# Fitting a minibinder to an acidic sheet on a DUF1292 protein

The target, a DUF1292 domain-containing protein, posed a problem of mixed chemistry. Its site combined β-strands bearing greasy and small polar side chains with loops rich in aspartate and glutamate. A binder had to cover the nonpolar patches without stripping water from charged groups and leaving them unpartnered.

Target sequence: MQITTASLIVNPCDDEYDDMALLCCHSEDGELFSLTRFPDENEVEITIRDDKTHTVSSLKVTFSAERLLVEIDPADGNELDGHKVFEIHHSTSADELRDVEETLQIILENVGTYVSEIA

Starting binder, 90 residues: EVKRQRLIISVPKNDNRYLLFIRVLKDEDDGIYRVKVKAIRINKDGSSDDLKTFSFTFDFPADFLDDDDDDDELKELLKLIALLVVELLQ

This is the structural model for those sequences.
Amino acid sequence: MQITTASLIVNPCDDEYDDMALLCCHSEDGELFSLTRFPDENEVEITIRDDKTHTVSSLKVTFSAERLLVEIDPADGNELDGHKVFEIHHSTSADELRDVEETLQIILENVGTYVSEIA
Amino acid sequence: EVKRQRLIISVPKNDNRYLLFIRVLKDEDDGIYRVKVKAIRINKDGSSDDLKTFSFTFDFPADFLDDDDDDDELKELLKLIALLVVELLQ
């Protein structure tokens, strides 16, 4: 699944919503992709399109200045329209890349593998 | 016993798009259900605004969320709540 977005929206801890860590974006066509993590859980919640959500207990996320790549087990992909790879092409400003990286590390803590391709 | 049901939904309205996070928590001590809604508005220029968190409470029969059919009915109710919240944010 491929999405092109202008920016990645992040919140490392939403204290108004149970300390949820969030990364999300919308394409120009309005397609949603999001990753959410609650600190007391050992799963990451993936949401695509308008409201298709599935939790995964393992994933690999690779992040660069131009791309966010999310890879999940094929079995989890069955619940997400058969997609096991999500490729997000983004134009997030250089000043915000560190905030995105810090949020991803929080989302993936003890659940996933984070690979940084920044600089 | 904590019963968690969640919905993440994107709702277009006028020139904006609203990302809603809806969560249902059962409070067994008080015998009620709490529904929390977090809203983020995505503006046409790509900027976003964190909006107010809404809280609702309901008295439901204790087995309301335990039936297989109740999960589908709850999801539809939460979708209606999402549409109402978007209207209130106008």

All structures and binding outcomes here came from computational prediction, and none was measured experimentally. Each round mutated the baseline, meaning the best design up to that point. Mutations always refer to the binder.

## Round 1: arginine 6 to threonine, arginine 23 to histidine

Arg6 formed salt bridges with the target's Glu41 and Glu45, while Arg23 paired with its Asp18 and lay against Tyr17 and Phe38. Predicted binding was about the same, and the starting design remained the baseline. Thr6 merely rested on Glu45, but His23 hydrogen-bonded to Asp18 and kept both aromatic neighbors, perhaps covering much of the arginine's role.

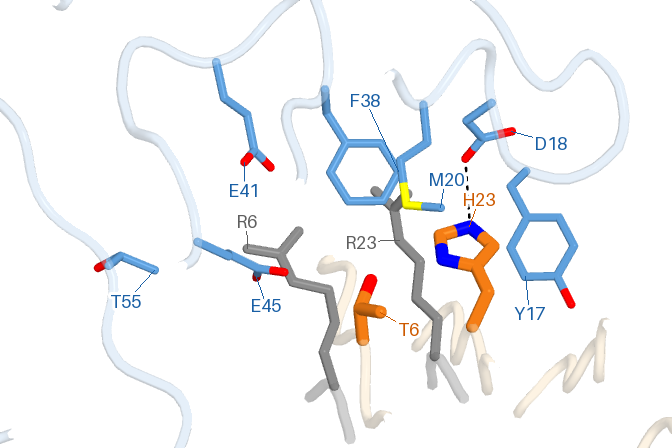
Arginine 6 to threonine and arginine 23 to histidine near the target's Asp18, Glu41 and Glu45, with old side chains gray, new ones orange and target residues blue. Dashes in these pictures mark polar contacts in a single prediction; the description keeps to bonds found in a majority of the models.

## Round 2: isoleucine 8 to threonine

Ile8, on the binder's first strand, packed against the target's Thr47. The mutation was predicted to strengthen binding and entered the baseline. Thr8 kept that packing and added a hydrogen bond to the target's Glu45. Threonine retains the branched shape that favors strands, and its hydroxyl probably suited these polar surroundings better.

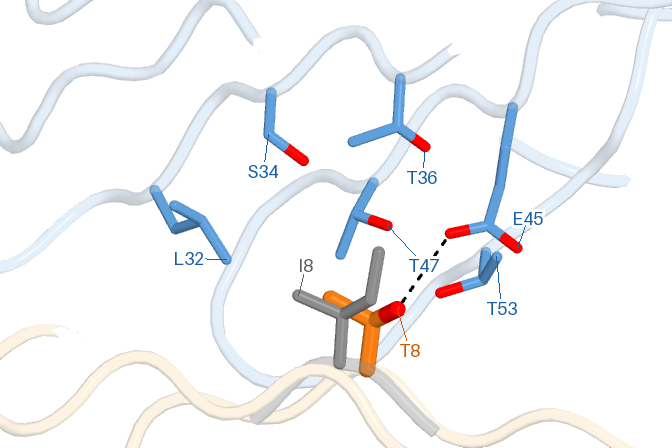
Isoleucine 8 to threonine beside the target's Glu45 and Thr47.

## Round 3: phenylalanine 21 to leucine, arginine 23 to methionine

On the second strand, Phe21 covered the target's Tyr17, Met20, Leu22 and Thr36, and Arg23 paired with Asp18. The double mutant was expected to be a weaker binder and was dropped. Leu21 no longer reached Thr36, and Met23 lay against Asp18 without balancing its charge. Either loss could have mattered.

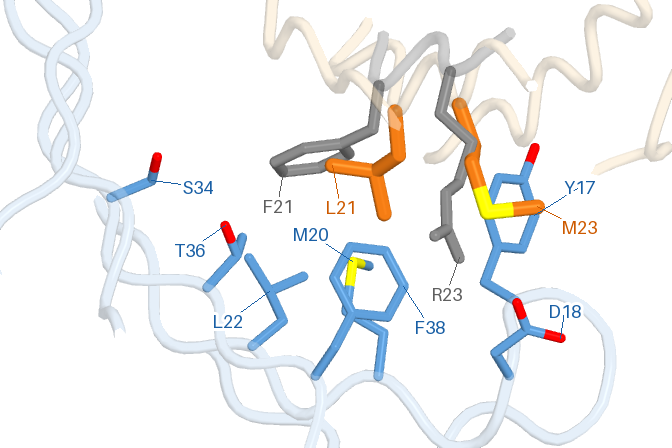
Phenylalanine 21 to leucine and arginine 23 to methionine near the target's Tyr17, Asp18 and Thr36.

## Round 4: phenylalanine 21 to asparagine, isoleucine 22 to glycine

Phe21 sat on the target's nonpolar patch around Leu22, whereas Ile22 only grazed Tyr17. The predicted effect was neutral, so the baseline stood. The binder shifted: Asn21 retained Leu22 and a backbone hydrogen bond to Tyr17, while the binder's Arg4 and Arg6 found new contacts. These may have offset the lost ring.

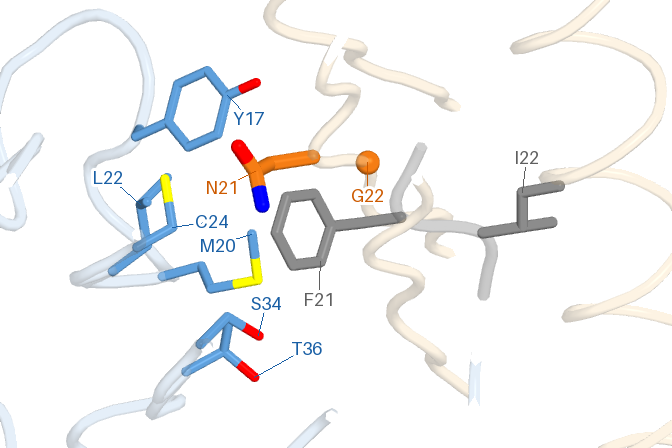
Phenylalanine 21 to asparagine and isoleucine 22 to glycine near the target's Tyr17, Met20 and Leu22.

## Round 5: phenylalanine 21 to methionine, serine 55 to lysine

Phe21 touched the target's Tyr17 through both ring and backbone, and Ser55, on the fourth strand, hydrogen-bonded to Glu16. This pair was predicted to bind worse and was not kept. In a shifted pose, Met21 left Tyr17, Lys55 lay against Tyr17 and Asp18, and Arg23 exchanged its hold on both for a salt bridge to the target's Asp19. Disrupting that loop's contacts was a plausible cause.

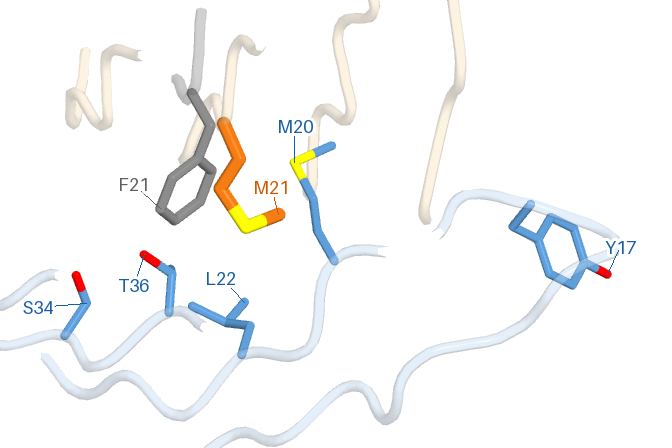
Phenylalanine 21 to methionine among the target's Tyr17, Met20, Leu22 and Thr36.

## Round 6: arginine 23 to histidine, valine 37 to tyrosine

Arg23 engaged the target's Tyr17, Asp18 and Phe38, while Val37, on the third strand, brushed Tyr17. The predicted effect was negative, and both were discarded. His23 hydrogen-bonded to Asp18 but lost Phe38, and Tyr37 found no lasting target contact. Since histidine was tolerated in round 1, suspicion fell on the bulky tyrosine, though it was never tested alone.

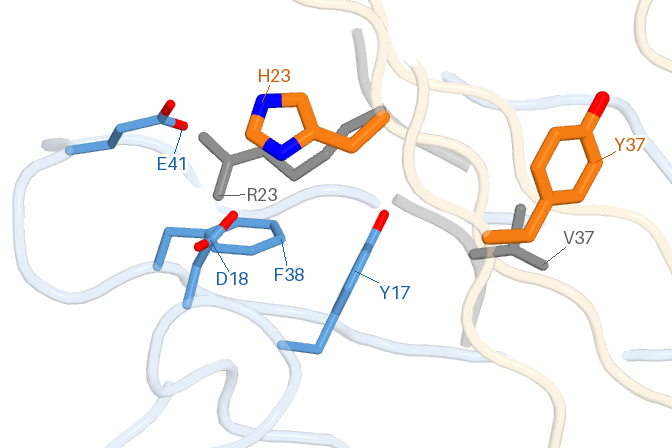
Arginine 23 to histidine and valine 37 to tyrosine near the target's Tyr17, Asp18 and Phe38.

## Round 7: lysine 38 to leucine, leucine 51 to isoleucine

Lys38 lay along the target's Tyr17 and paired with Asp14, and the loop residue Leu51 touched the target's Ile9. The variant was predicted to bind about as well, leaving the baseline unchanged. Both replacements preserved the packing, which suggested that the lost salt bridge to Asp14 was dispensable.

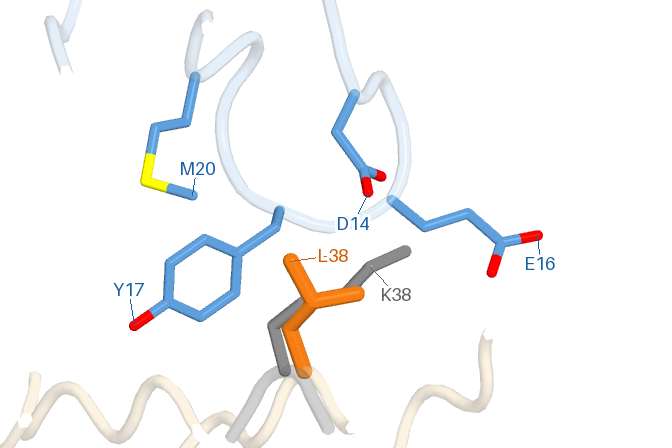
Lysine 38 to leucine beside the target's Asp14 and Tyr17.

## Round 8: isoleucine 9 to valine, lysine 36 to histidine

The binder's Ile9 rested on the target's Asp51, and Lys36 reached past Tyr17 to pair with Asp18. Together the mutations were predicted to weaken binding, and neither was retained. Val9 only skimmed Asp50 and His36 only skimmed Tyr17. Both were probably too short, and histidine is also largely uncharged at neutral pH.

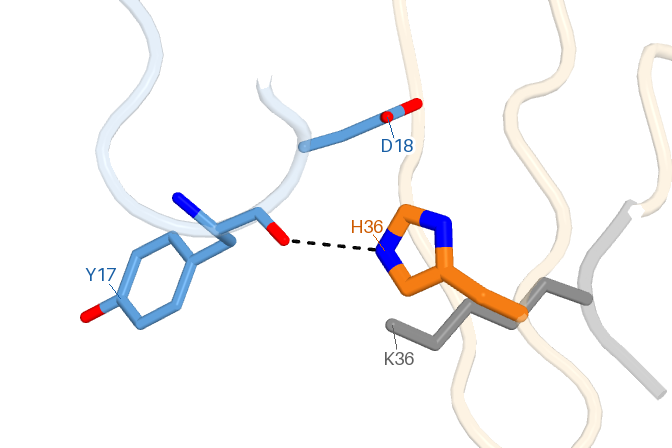
Lysine 36 to histidine near the target's Tyr17 and Asp18.

## Round 9: arginine 23 to leucine, lysine 36 to arginine

Arg23 and Lys36 both lay against the target's Tyr17 and shared its Asp18. A weaker binder was expected from this pair, so it was set aside. Arg36 reproduced the lysine's contacts, but Leu23 lost Asp18 and Phe38. As in round 3, position 23 seemed to need a polar group, even though the binder's Arg4 now reached both residues.

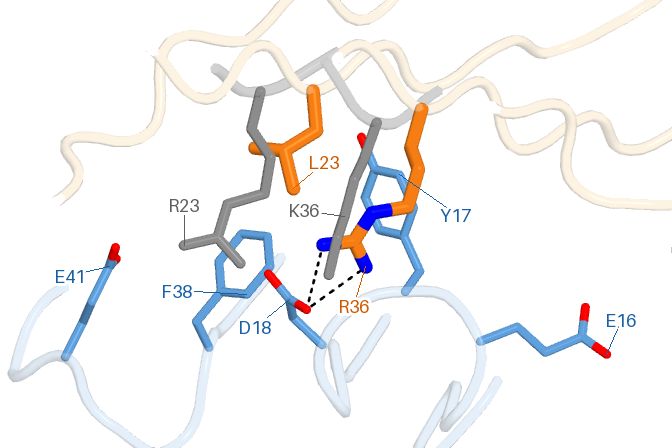
Arginine 23 to leucine and lysine 36 to arginine near the target's Tyr17, Asp18 and Phe38.

## Round 10: serine 10 to tyrosine

Ser10 hydrogen-bonded to the target's His26, touched Leu32 and paired backbones with Asp50. Tyrosine was predicted to bind worse, and serine stayed. Tyr10 reached Gly30 but lost the bond to His26, while the binder's Arg17 came away from His26 and Gly30. The ring probably crowded a space that suited a small hydroxyl.

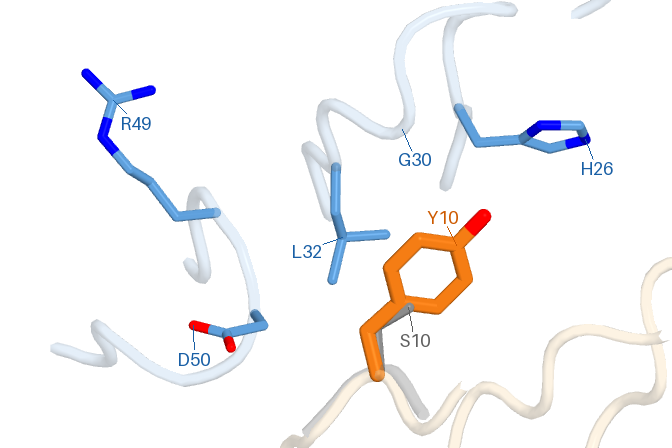
Serine 10 to tyrosine among the target's His26, Gly30, Leu32 and Asp50.

## Round 11: arginine 6 to isoleucine, isoleucine 22 to tyrosine

Arg6 touched the target's Phe38 and paired with Glu41 and Glu45, while Ile22 hardly met Tyr17. The predicted effect was negative, and the baseline held. Ile6 moved onto Thr47 and Tyr22 made a backbone hydrogen bond to Tyr17, but Thr8 and Ser10 lost their hydrogen bonds. Because Arg6 was replaceable in round 1, this wider disturbance seemed likelier to matter than the charge alone.

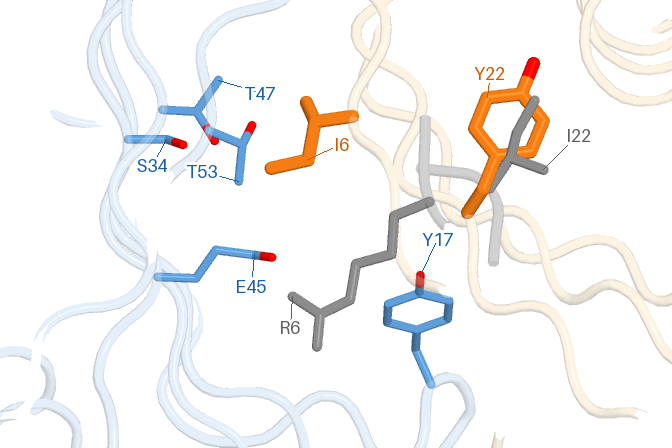
Arginine 6 to isoleucine and isoleucine 22 to tyrosine near the target's Tyr17, Glu45 and Thr47, with the old binder overlaid on the new pose.

## Round 12: arginine 17 to tryptophan

Arg17, on the second strand, lay over the target's His26 and Gly30. The mutation was predicted to make little difference and was not adopted. Trp17 covered the same residues, suggesting that either flat group, guanidinium or indole, could serve there.

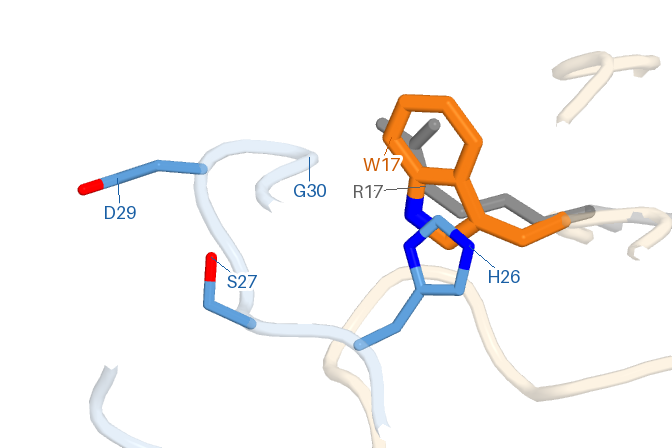
Arginine 17 to tryptophan over the target's His26 and Gly30.

## Round 13: isoleucine 22 to leucine

Ile22 made only glancing contact with the target's Tyr17. Predicted binding held level, as did the baseline. Leu22 formed a backbone hydrogen bond to Tyr17, but its side chain gained no packing on the target, which may explain the indifference.

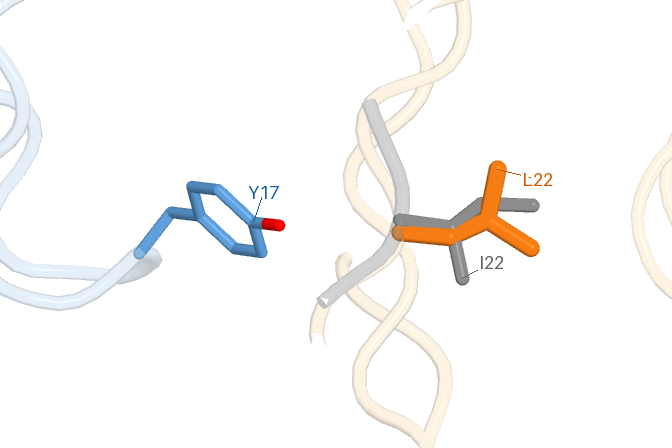
Isoleucine 22 to leucine near the target's Tyr17.

## Round 14: leucine 19 to lysine

Leu19 sat on the target's Cys24 and Leu32, a nonpolar part of the sheet. The mutant was expected to be a weaker binder and was abandoned. Lys19 hydrogen-bonded to Ser34 instead, and both Ser10 and Arg17 of the binder lost His26. A long, charged side chain with no acidic partner probably unsettled this region.

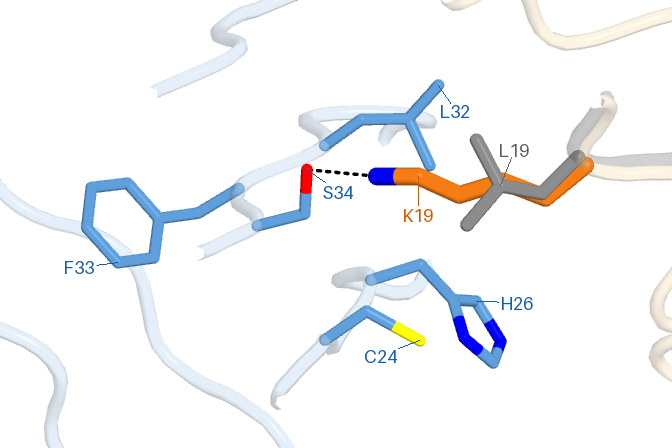
Leucine 19 to lysine near the target's Cys24, Leu32 and Ser34.

## Round 15: arginine 4 to glutamate

Arg4, in the binder's opening loop, paired with the target's Glu41. Reversing its charge had a neutral predicted effect and was not carried forward. Glu4 sat near Glu41 despite their like charges, perhaps because water screened this edge of the interface.

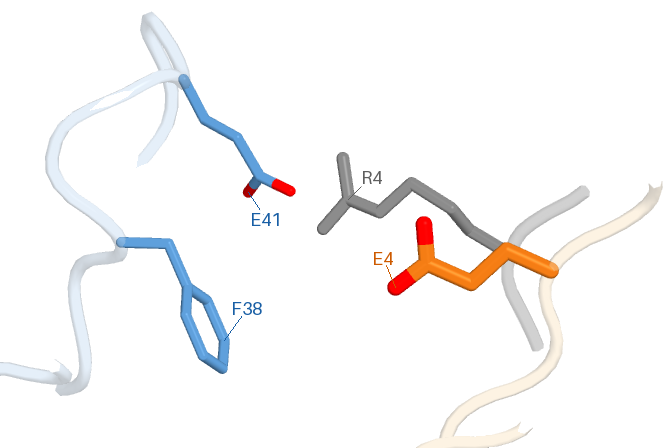
Arginine 4 to glutamate near the target's Phe38 and Glu41.

## Round 16: serine 55 to phenylalanine, lysine 79 to arginine

Ser55 hydrogen-bonded to the target's Glu16, and Lys79, on the helix, had no persistent target contact. The pair was predicted to bind better and became the baseline. Phe55 spread across the target's Asp14, Glu16 and Tyr17, while Arg79 formed a salt bridge with Asp51. Broader loop coverage and arginine's longer reach could each have helped.

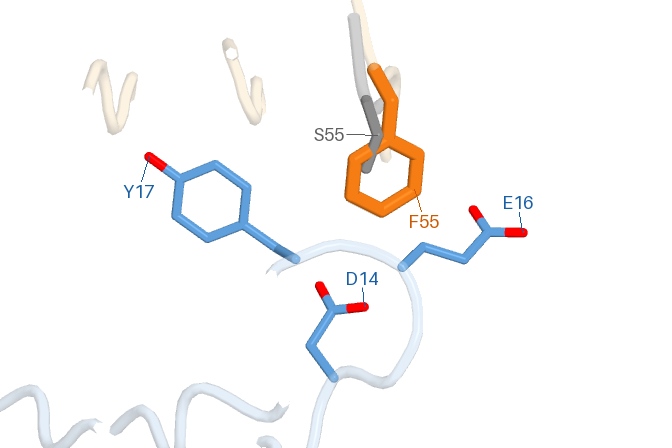
Serine 55 to phenylalanine against the target's Asp14, Glu16 and Tyr17.

## Round 17: arginine 17 to tryptophan, leucine 19 to alanine

Arg17 covered the target's His26 and Gly30 and now paired with Asp50, while Leu19 touched Cys24, His26 and Leu32. This variant was expected to be a stronger binder, and both mutations were kept. Trp17 held His26 and Gly30, and Ala19 made only faint contact. The first strand settled along the target's Asp50 and Asp51, with Thr8 giving up Glu45 and pairing backbones with Asp51. Tryptophan alone had been neutral on an earlier baseline, so alanine may have made room for this rearrangement.

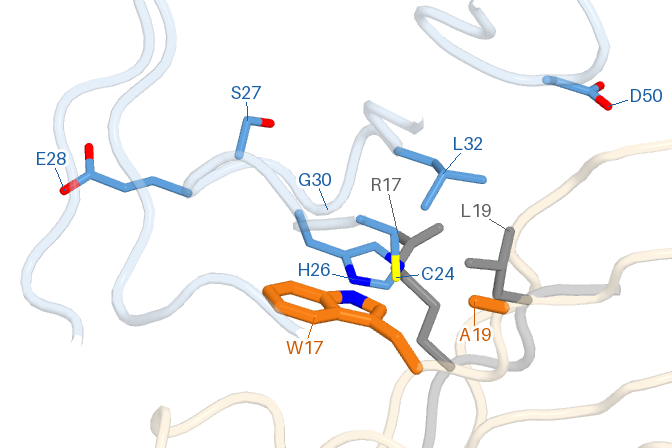
Arginine 17 to tryptophan and leucine 19 to alanine near the target's Cys24, His26, Gly30 and Leu32.

## Round 18: serine 10 to glutamine, arginine 79 to serine

Ser10 hydrogen-bonded to the target's His26, and Arg79 now paired with Asp50. The mutations were predicted to weaken binding sharply and were rejected. Gln10 bonded to Gly30 and Asp50 instead of His26, Ser79 lost touch with the target, and Thr8 lost its backbone pairing with Asp51. The larger side chain at position 10 and the missing charge were both plausible causes.

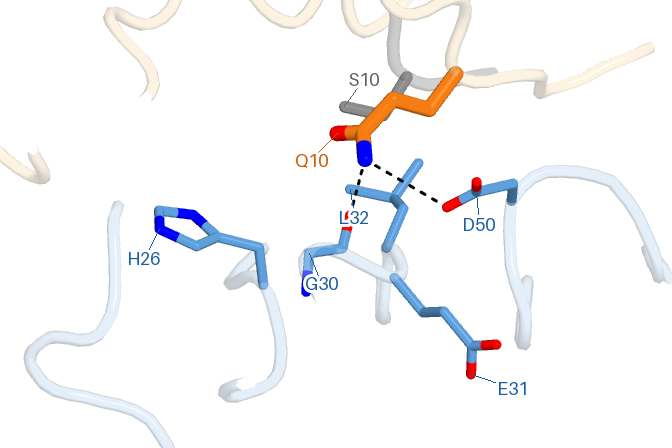
Serine 10 to glutamine near the target's His26, Gly30 and Asp50.

## Round 19: threonine 8 to isoleucine, tryptophan 17 to arginine

Thr8 touched the target's Thr47 and paired backbones with Asp51, and Trp17 covered His26 and Gly30. Restoring the original residues was predicted to make binding far worse, so the baseline stayed. Ile8 and Arg17 kept those contacts, leaving no clear local explanation. Farther away, Phe55 lost the target's Asp14, Glu16 and Tyr17, hinting at a change in the overall fit.

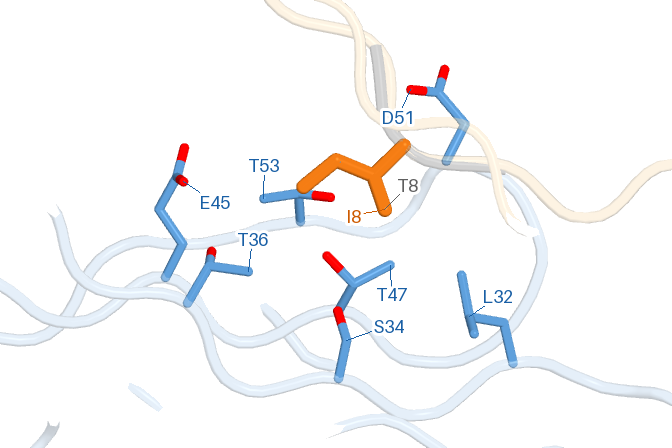
Threonine 8 to isoleucine near the target's Glu45, Thr47 and Asp51.

## The best design

The round 17 design was the best overall, carrying Thr8, Trp17, Ala19, Phe55 and Arg79. It was predicted to bind far better than the start, with a confidently modelled interface.

Final sequence: EVKRQRLTISVPKNDNWYALFIRVLKDEDDGIYRVKVKAIRINKDGSSDDLKTFFFTFDFPADFLDDDDDDDELKELLRLIALLVVELLQ

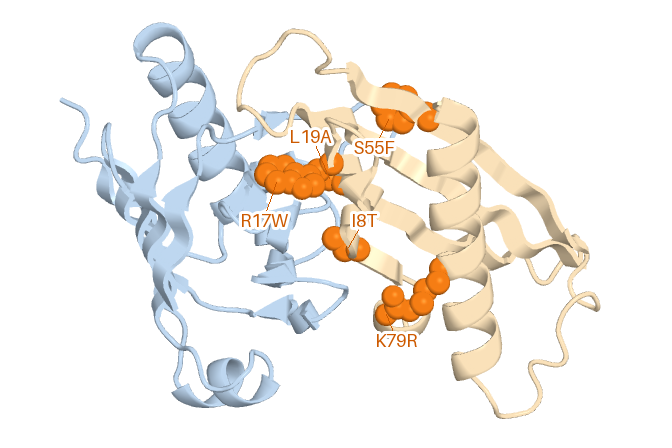
The final complex, with the target pale blue, the binder pale orange and side chains that differ from the start as orange spheres.

## What this target wants from a binder

Along the target's sheet, the predictions favored compact polar side chains on the binder's first strand: threonine at position 8 beside Thr47, and serine at 10 bonded to His26. They also favored tryptophan at 17 over His26 and Gly30, in combination with alanine at 19.

Around the target's Tyr17, the favored arrangement had phenylalanines at binder positions 21 and 55, although 21 tolerated asparagine in a shifted pose. Position 23 appeared to need a polar partner for Asp18, with a long basic residue at 36 alongside it. Arginine at 79 served the Asp50 and Asp51 loop. Much of this evidence came from paired mutations, so individual contributions remained uncertain.

The predictions argued against larger side chains at 10, lysine at 19 and nonpolar ones at 23. Positive charges at 4, 6 and 38 could be removed with little predicted change, so even on this acidic target, the placement of a charge seemed to matter more than the total.